# Changing a minibinder against an ESAT-6-like protein

The target is an ESAT-6-like protein from Nocardiaceae, or possibly one domain of it. The site is a long, mostly helical surface where nonpolar and aromatic side chains lie among charged ones.

Target sequence: MGGELQVEVDRLREASRFAADRATAIRTELKKLDDTIGKELLVDGWQGRAASAYDESWLEWKHGAETIIAALEESSVNLAETATRYESRDSTNRDAISGLTGLDLP

The binder is an 84-residue minibinder with three helices.

Starting binder sequence: SKKKKKKKKLIKSLTDILTDNEAIEKVLGAIDKLKKTLEDDDADIEDILDAKKDFLGSANKFLEIAKFIKKETKKLLKEIDDDD

Here is the predicted structure of the unmutated complex.
Amino acid sequence: MGGELQVEVDRLREASRFAADRATAIRTELKKLDDTIGKELLVDGWQGRAASAYDESWLEWKHGAETIIAALEESSVNLAETATRYESRDSTNRDAISGLTGLDLP
Amino acid sequence: SKKKKKKKKLIKSLTDILTDNEAIEKVLGAIDKLKKTLEDDDADIEDILDAKKDFLGSANKFLEIAKFIKKETKKLLKEIDDDD
Repeated sequence: MGGELQVEVDRLREASRFAADRATAIRTELKKLDDTIGKELLVDGWQGRAASAYDESWLEWKHGAETIIAALEESSVNLAETATRYESRDSTNRDAISGLTGLDLP
Repeated sequence: SKKKKKKKKLIKSLTDILTDNEAIEKVLGAIDKLKKTLEDDDADIEDILDAKKDFLGSANKFLEIAKFIKKETKKLLKEIDDDD
């Protein structure tokens, strides 16, 4: 039951799963990129020309990607926590169910 | 009530911003583009810098969205806990 707020709980949980799924997708692609960079440096020796492209701005780029992953994972946790708290507080509330028994509600 | 209706509207707006925009997909696309550029033996430094620039724009847009989401979910969670 609890239908009035079920839509909101469902929205929060869907958004949580979406954020987690996207964080996983980005982490997977970042891992592949990391592996590609490592292979190219070890095999081809990116010394010289490649080293100029692989500089401080590269590290800032990679850090930016990792920051996005962290933000998505934190959002997923917060949205799931919010959904659980919202569902718990609303399901015990005094409005929907207790109205039928009236006398037991303060 | 007015508080309950405000929370419902906030939840819808917050979740729609996260799930119904293209910023995250552009970030994924930019990562893939950079990987493919590095795998392309014919790519030069300018190609790598261009791929990196595309990522920075997408990342900045998403980071603003993510910051907003983080702030609003914490605020919403706090309001739910305070609504005893």

All structures and outcomes here are computed, and none is measured. Each design makes one change to the working design, the best so far, and is compared with it. The starting binder is the first working design.

## 1. Lys52→Gln

Lys52, in the binder's third helix, hydrogen-bonds to the target's Ser57 and rests against Trp61. With glutamine, the design ranks far lower. The model cannot place this binder reliably, so its contacts are unknown, though the loss of positive charge is a possible cause.

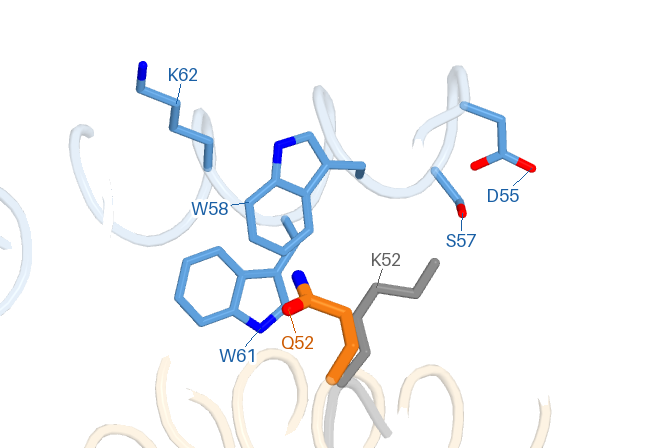
Lys52→Gln overlaid on the earlier pose near target Asp55, Ser57 and Trp61, with the old side chain gray, the new one orange and target residues blue. Dashes in these pictures mark polar contacts in a single prediction; the text counts only contacts that most of the models share.

## 2. Lys52→Phe

The same binder lysine, beside target Ser57 and Trp61, becomes aromatic. This design is much less likely to bind, by the model. Again no trustworthy pose emerges. Phenylalanine could in principle stack with tryptophan, but it supplies neither lysine's charge nor its hydrogen bond.

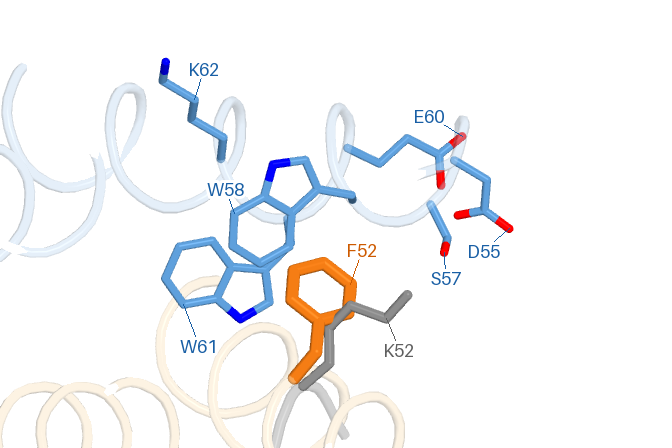
Lys52→Phe overlaid on the earlier pose near target Ser57, Trp58 and Trp61.

## 3. Lys35→Arg

Lys35, in the binder's second helix, lies against target Lys32 and Leu33. Arginine outperforms it in silico, and this becomes the working design. Arg35 keeps those contacts and also reaches target Thr36, so the gain may come from a larger side chain covering more of the helix.

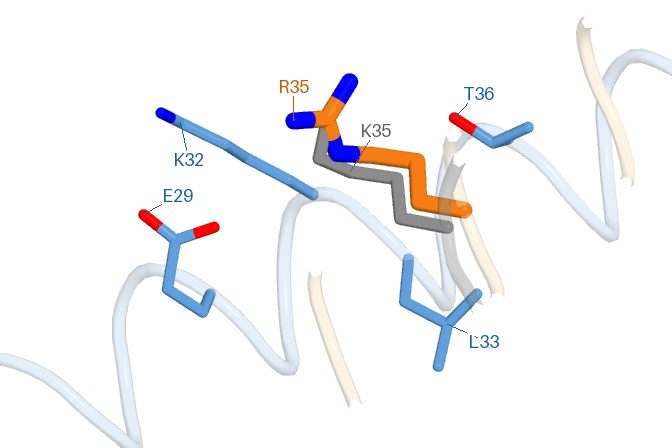
Lys35→Arg with target Lys32, Leu33 and Thr36.

## 4. Lys52→Gln alongside Arg35

In the new working design, binder Lys52 forms a salt bridge with target Asp55 and hydrogen-bonds to Ser57 and the backbone of Ser52. Changing it to glutamine is expected to hurt. Gln52 touches target Ser57 and Trp61 but makes none of those polar bonds, which probably explains the drop.

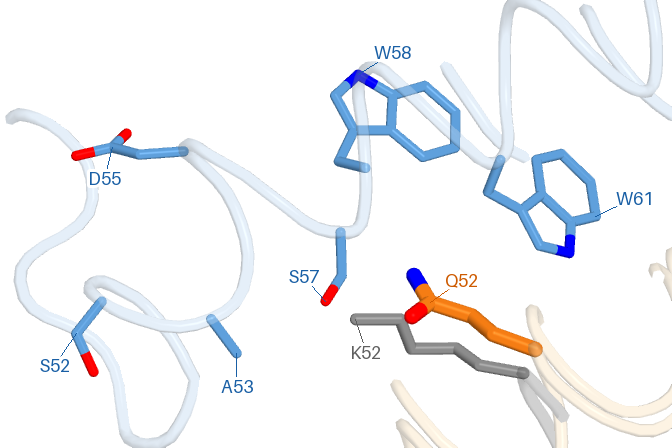
Lys52→Gln with target Ser52, Asp55, Ser57 and Trp61.

## 5. Glu25→Asp

Glu25, in the binder's second helix, pairs with the target's Arg22. The aspartate design ranks about the same, so Glu25 stays. The salt bridge survives the shortening, suggesting that either acid can serve.

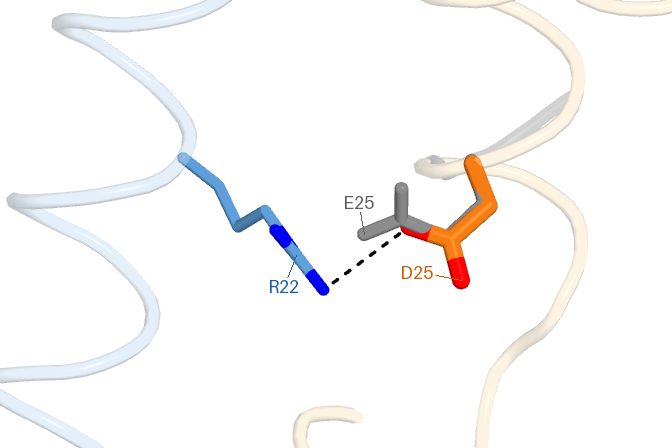
Glu25→Asp with target Arg22.

## 6. Ile80→Asp

Near the end of the binder's third helix, Ile80 touches target Tyr86 and Arg89. Aspartate is expected to make little difference and is not kept. It trades that packing for a salt bridge with Arg89, and the two effects may cancel.

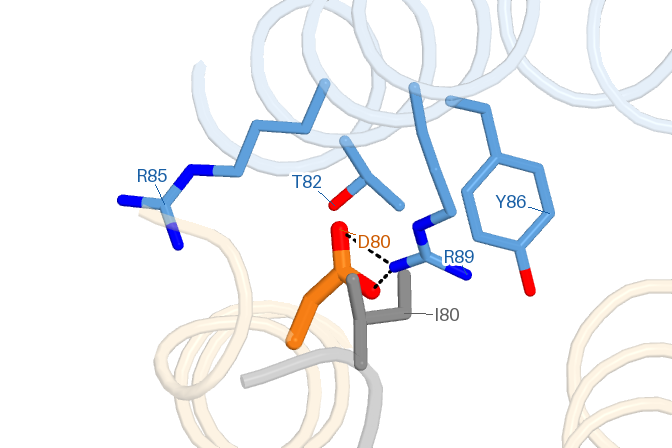
Ile80→Asp with target Arg85, Tyr86 and Arg89.

## 7. Thr19→Ile

Thr19, in the binder's first helix, sits against target Ala15 and Phe18. In silico, isoleucine performs about equally, leaving the working design unchanged. It keeps these contacts and adds target Glu14, but extra nonpolar bulk apparently offers little here.

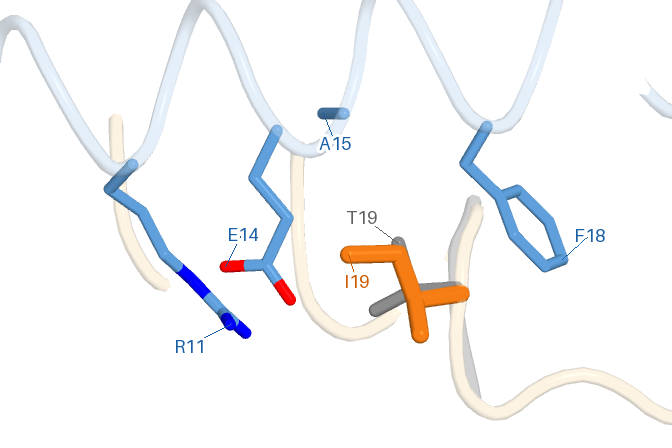
Thr19→Ile with target Glu14, Ala15 and Phe18.

## 8. Ile11→Arg

Ile11, also in the binder's first helix, nestles against target Glu8, Leu12 and Tyr86. With arginine, the design is less likely to bind, by the model. Arg11 of the binder keeps these neighbors, even adding a salt bridge to Glu8 and a hydrogen bond to Tyr86. The cost of putting a charge beside Leu12 may outweigh the new bonds.

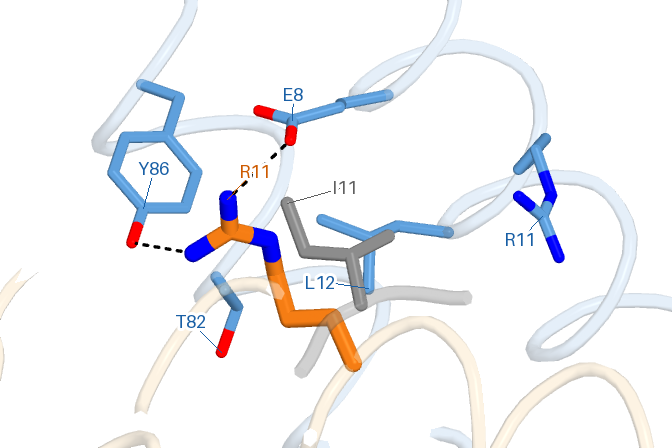
Ile11→Arg with target Glu8, Leu12 and Tyr86.

## 9. Ile24→Arg

Ile24, in the binder's second helix, leans on the target's Arg22. The change to arginine underperforms badly in silico. The new side chain still touches Arg22, bringing like charges together, and binder Ile31 loses contact with target Trp61. Repulsion is the likely problem.

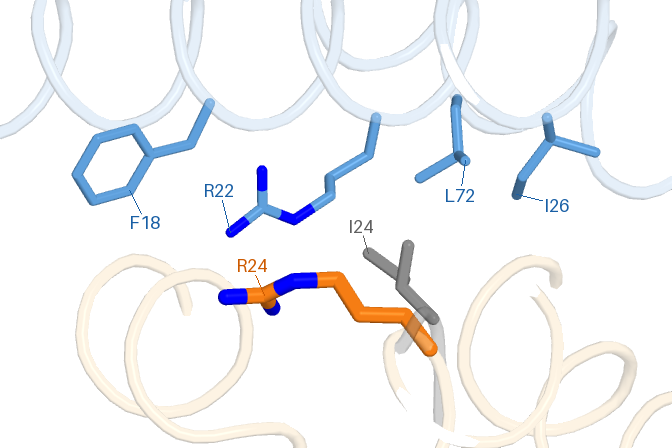
Ile24→Arg with target Phe18, Arg22 and Ile26.

## 10. Leu34→Met

Further along that helix, binder Leu34 contacts target Leu33. Methionine leaves the ranking essentially level and is not adopted. It keeps Leu33 and reaches target Ala53, so either nonpolar side chain seems adequate.

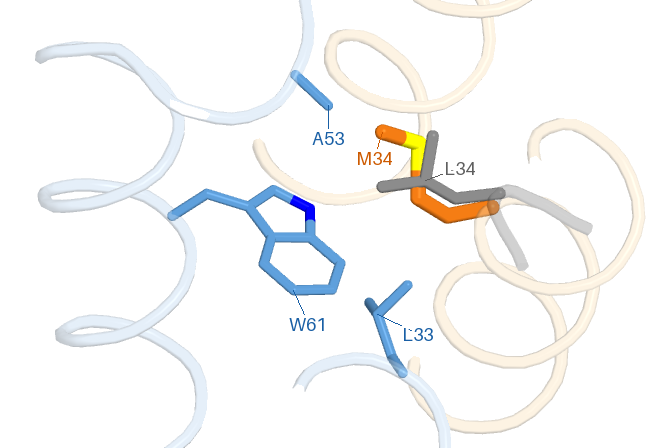
Leu34→Met with target Leu33, Ala53 and Trp61.

## 11. Thr19→Lys

Binder Thr19, next to target Ala15 and Phe18, now takes a positive charge. The design is about as likely to bind, by the model, and threonine stays. Lys19 gives up those contacts for a salt bridge with target Glu14. Taken with the isoleucine result, this suggests a tolerant position.

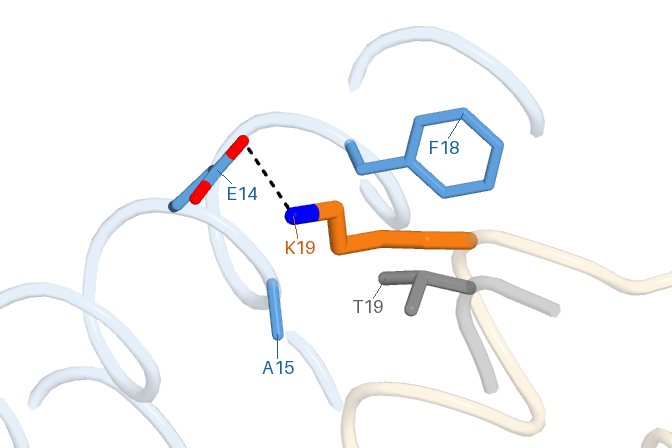
Thr19→Lys with target Glu14, Ala15 and Phe18.

## 12. Lys52→Ala

Alanine cuts back the binder lysine that bonds to target Ser52, Asp55 and Ser57. The change is expected to hurt severely. Ala52 touches only target Trp61, and binder Ile31 loses its contact with that ring. As with glutamine, the missing polar bonds are the probable cause.

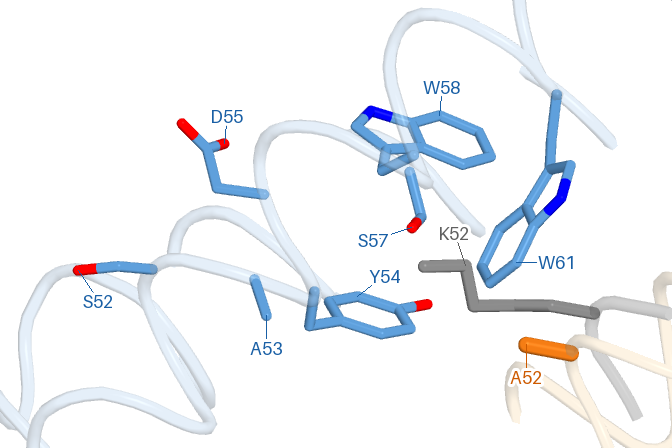
Lys52→Ala with target Ser52, Asp55, Ser57 and Trp61.

## 13. Leu18→Arg

Leu18, in the binder's first helix, rests on target Ala15. The arginine design ranks lower. Arg18 finds no lasting partner on the target, while binder Thr19 loses target Phe18 and binder Lys8 stops resting against target Glu8. A long, charged side chain probably fits this nonpolar patch poorly.

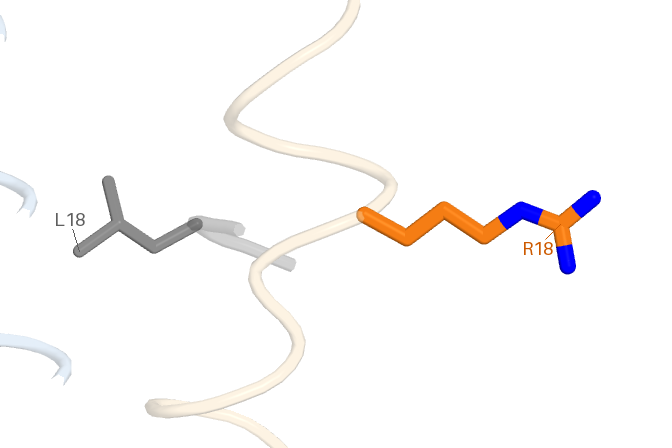
Leu18→Arg with the old binder overlaid on the new pose and no target residue near enough to draw.

## 14. Lys52→Leu

Leucine puts a branched, nonpolar side chain in place of the binder lysine bonded to target Ser52, Asp55 and Ser57. This design falls far behind in silico. Leu52 touches target Tyr54 and Ser57 without a salt bridge or hydrogen bond. Every replacement tried here is uncharged and hurts, whatever its size, which points to lysine's charged tip.

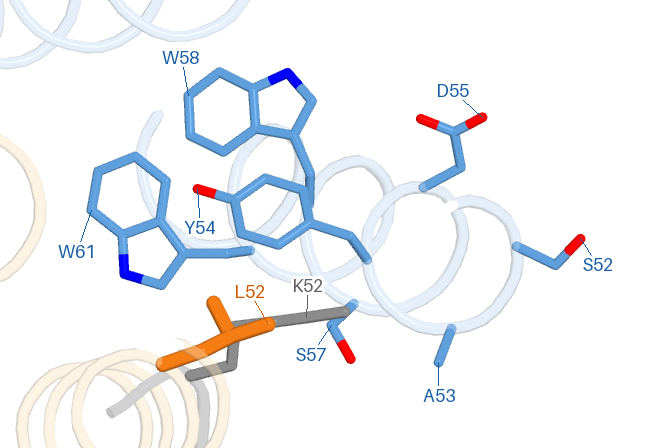
Lys52→Leu with target Tyr54, Asp55 and Ser57.

## 15. Leu38→Ile

Late in the binder's second helix, Leu38 touches target Ile37 and Ala53 and makes a backbone hydrogen bond with Arg49. Isoleucine is expected neither to help nor to hurt, so leucine remains. Ile38 preserves these interactions and adds target Thr36 and Glu40. The existing contacts seem sufficient.

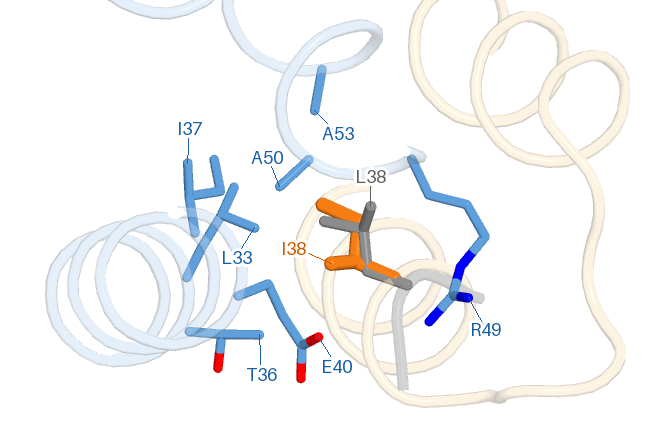
Leu38→Ile with target Thr36, Ile37, Glu40, Arg49 and Ala53.

## 16. Lys8→Val

Lys8, in the binder's first helix, forms a salt bridge with target Glu4 and lies against Glu8. With valine, the design ranks about level and is not carried forward. Val8 keeps only the Glu8 contact, so the salt bridge at this end of the site appears dispensable.

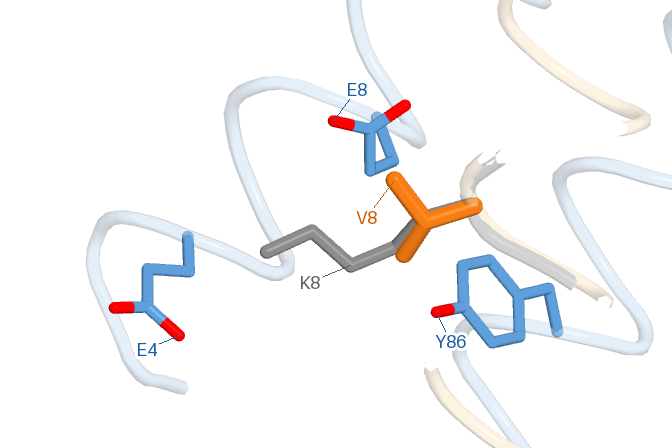
Lys8→Val with target Glu4 and Glu8.

## 17. Phe62→Leu

Phe62, in the binder's third helix, meets target Ile68 and Leu72. The leucine design is more likely to bind, by the model, and becomes the working design. Leu62 touches only Ile68. Elsewhere, binder Ile31 trades target Trp61 for Leu30, and binder Lys70 gains target Ala71. The smaller side chain may let the helices settle differently, but the contacts do not clearly explain the gain.

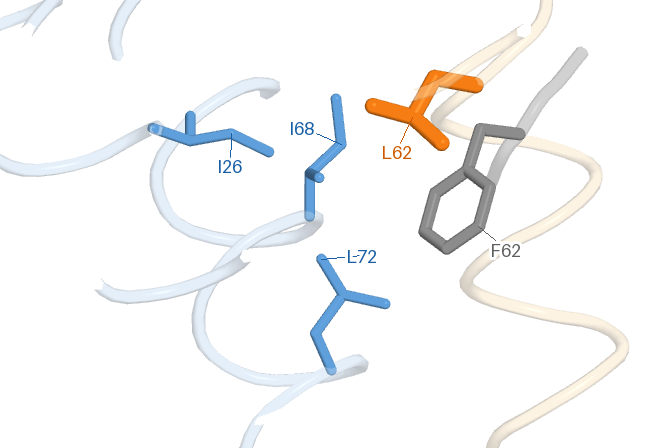
Phe62→Leu with target Ile26, Ile68 and Leu72.

## 18. Leu28→Pro

Leu28, within the binder's second helix, lies across target Ala25, Ile26 and Glu29. Proline underperforms in silico and is dropped. It keeps Ala25 and Ile26 but loses Glu29, and the salt bridge from binder Glu25 to target Arg22 disappears. Proline cannot donate a backbone hydrogen bond, so it may distort the helix.

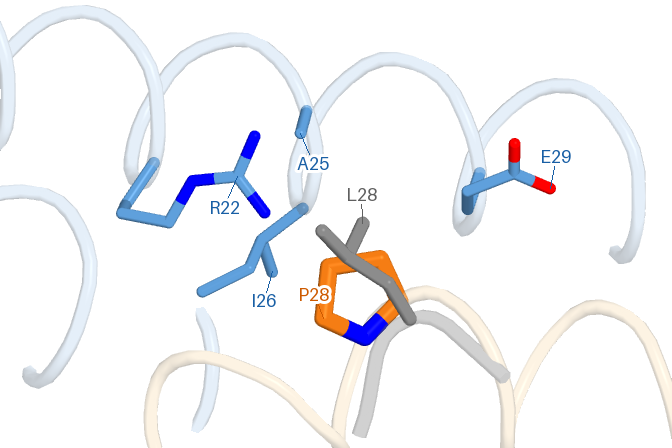
Leu28→Pro with target Arg22, Ala25, Ile26 and Glu29.

## The resulting binder

The best overall is design 17, which carries Lys35→Arg and Phe62→Leu. It ranks far higher than the starting binder, and its interface is predicted with confidence.

Final binder sequence: SKKKKKKKKLIKSLTDILTDNEAIEKVLGAIDKLRKTLEDDDADIEDILDAKKDFLGSANKLLEIAKFIKKETKKLLKEIDDDD

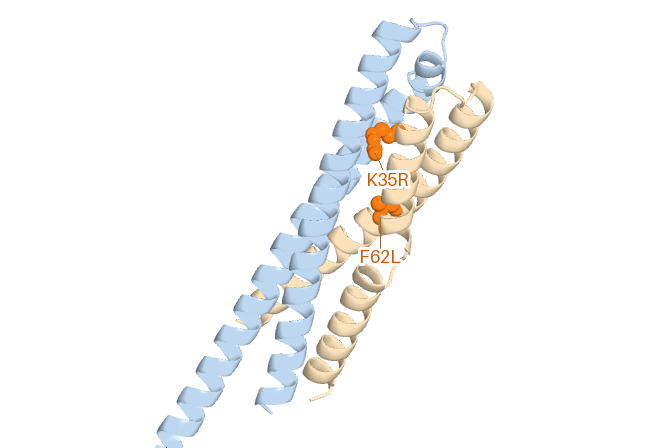
The whole final complex, with the target pale blue, the binder pale orange and the changed side chains Arg35 and Leu62 as orange spheres.

## What the target favors

The predictions most strongly favor lysine at binder position 52, where it bonds to target Ser52, Asp55 and Ser57. They also favor nonpolar side chains along the binder's helices: Ile11 against target Leu12 and Tyr86, Leu18 against Ala15 and Phe18, Ile24 against Phe18 and Arg22, and Leu28 against Ala25 and Ile26. Arginine is preferred to lysine at binder position 35, where it reaches target Thr36, and leucine to phenylalanine at 62, beside target Ile68.

Other binder positions allow some choice. Either acid suits 25, opposite target Arg22, and similar nonpolar residues work at 34 and 38. Positions 8, 19 and 80 tolerate the swaps tried between charged and uncharged side chains.

The predictions argue against an uncharged residue at binder position 52, proline at 28, and arginine at 11, 18 or especially 24, where it meets the target's own Arg22. A new salt bridge or extra contact is not in itself enough to improve predicted binding.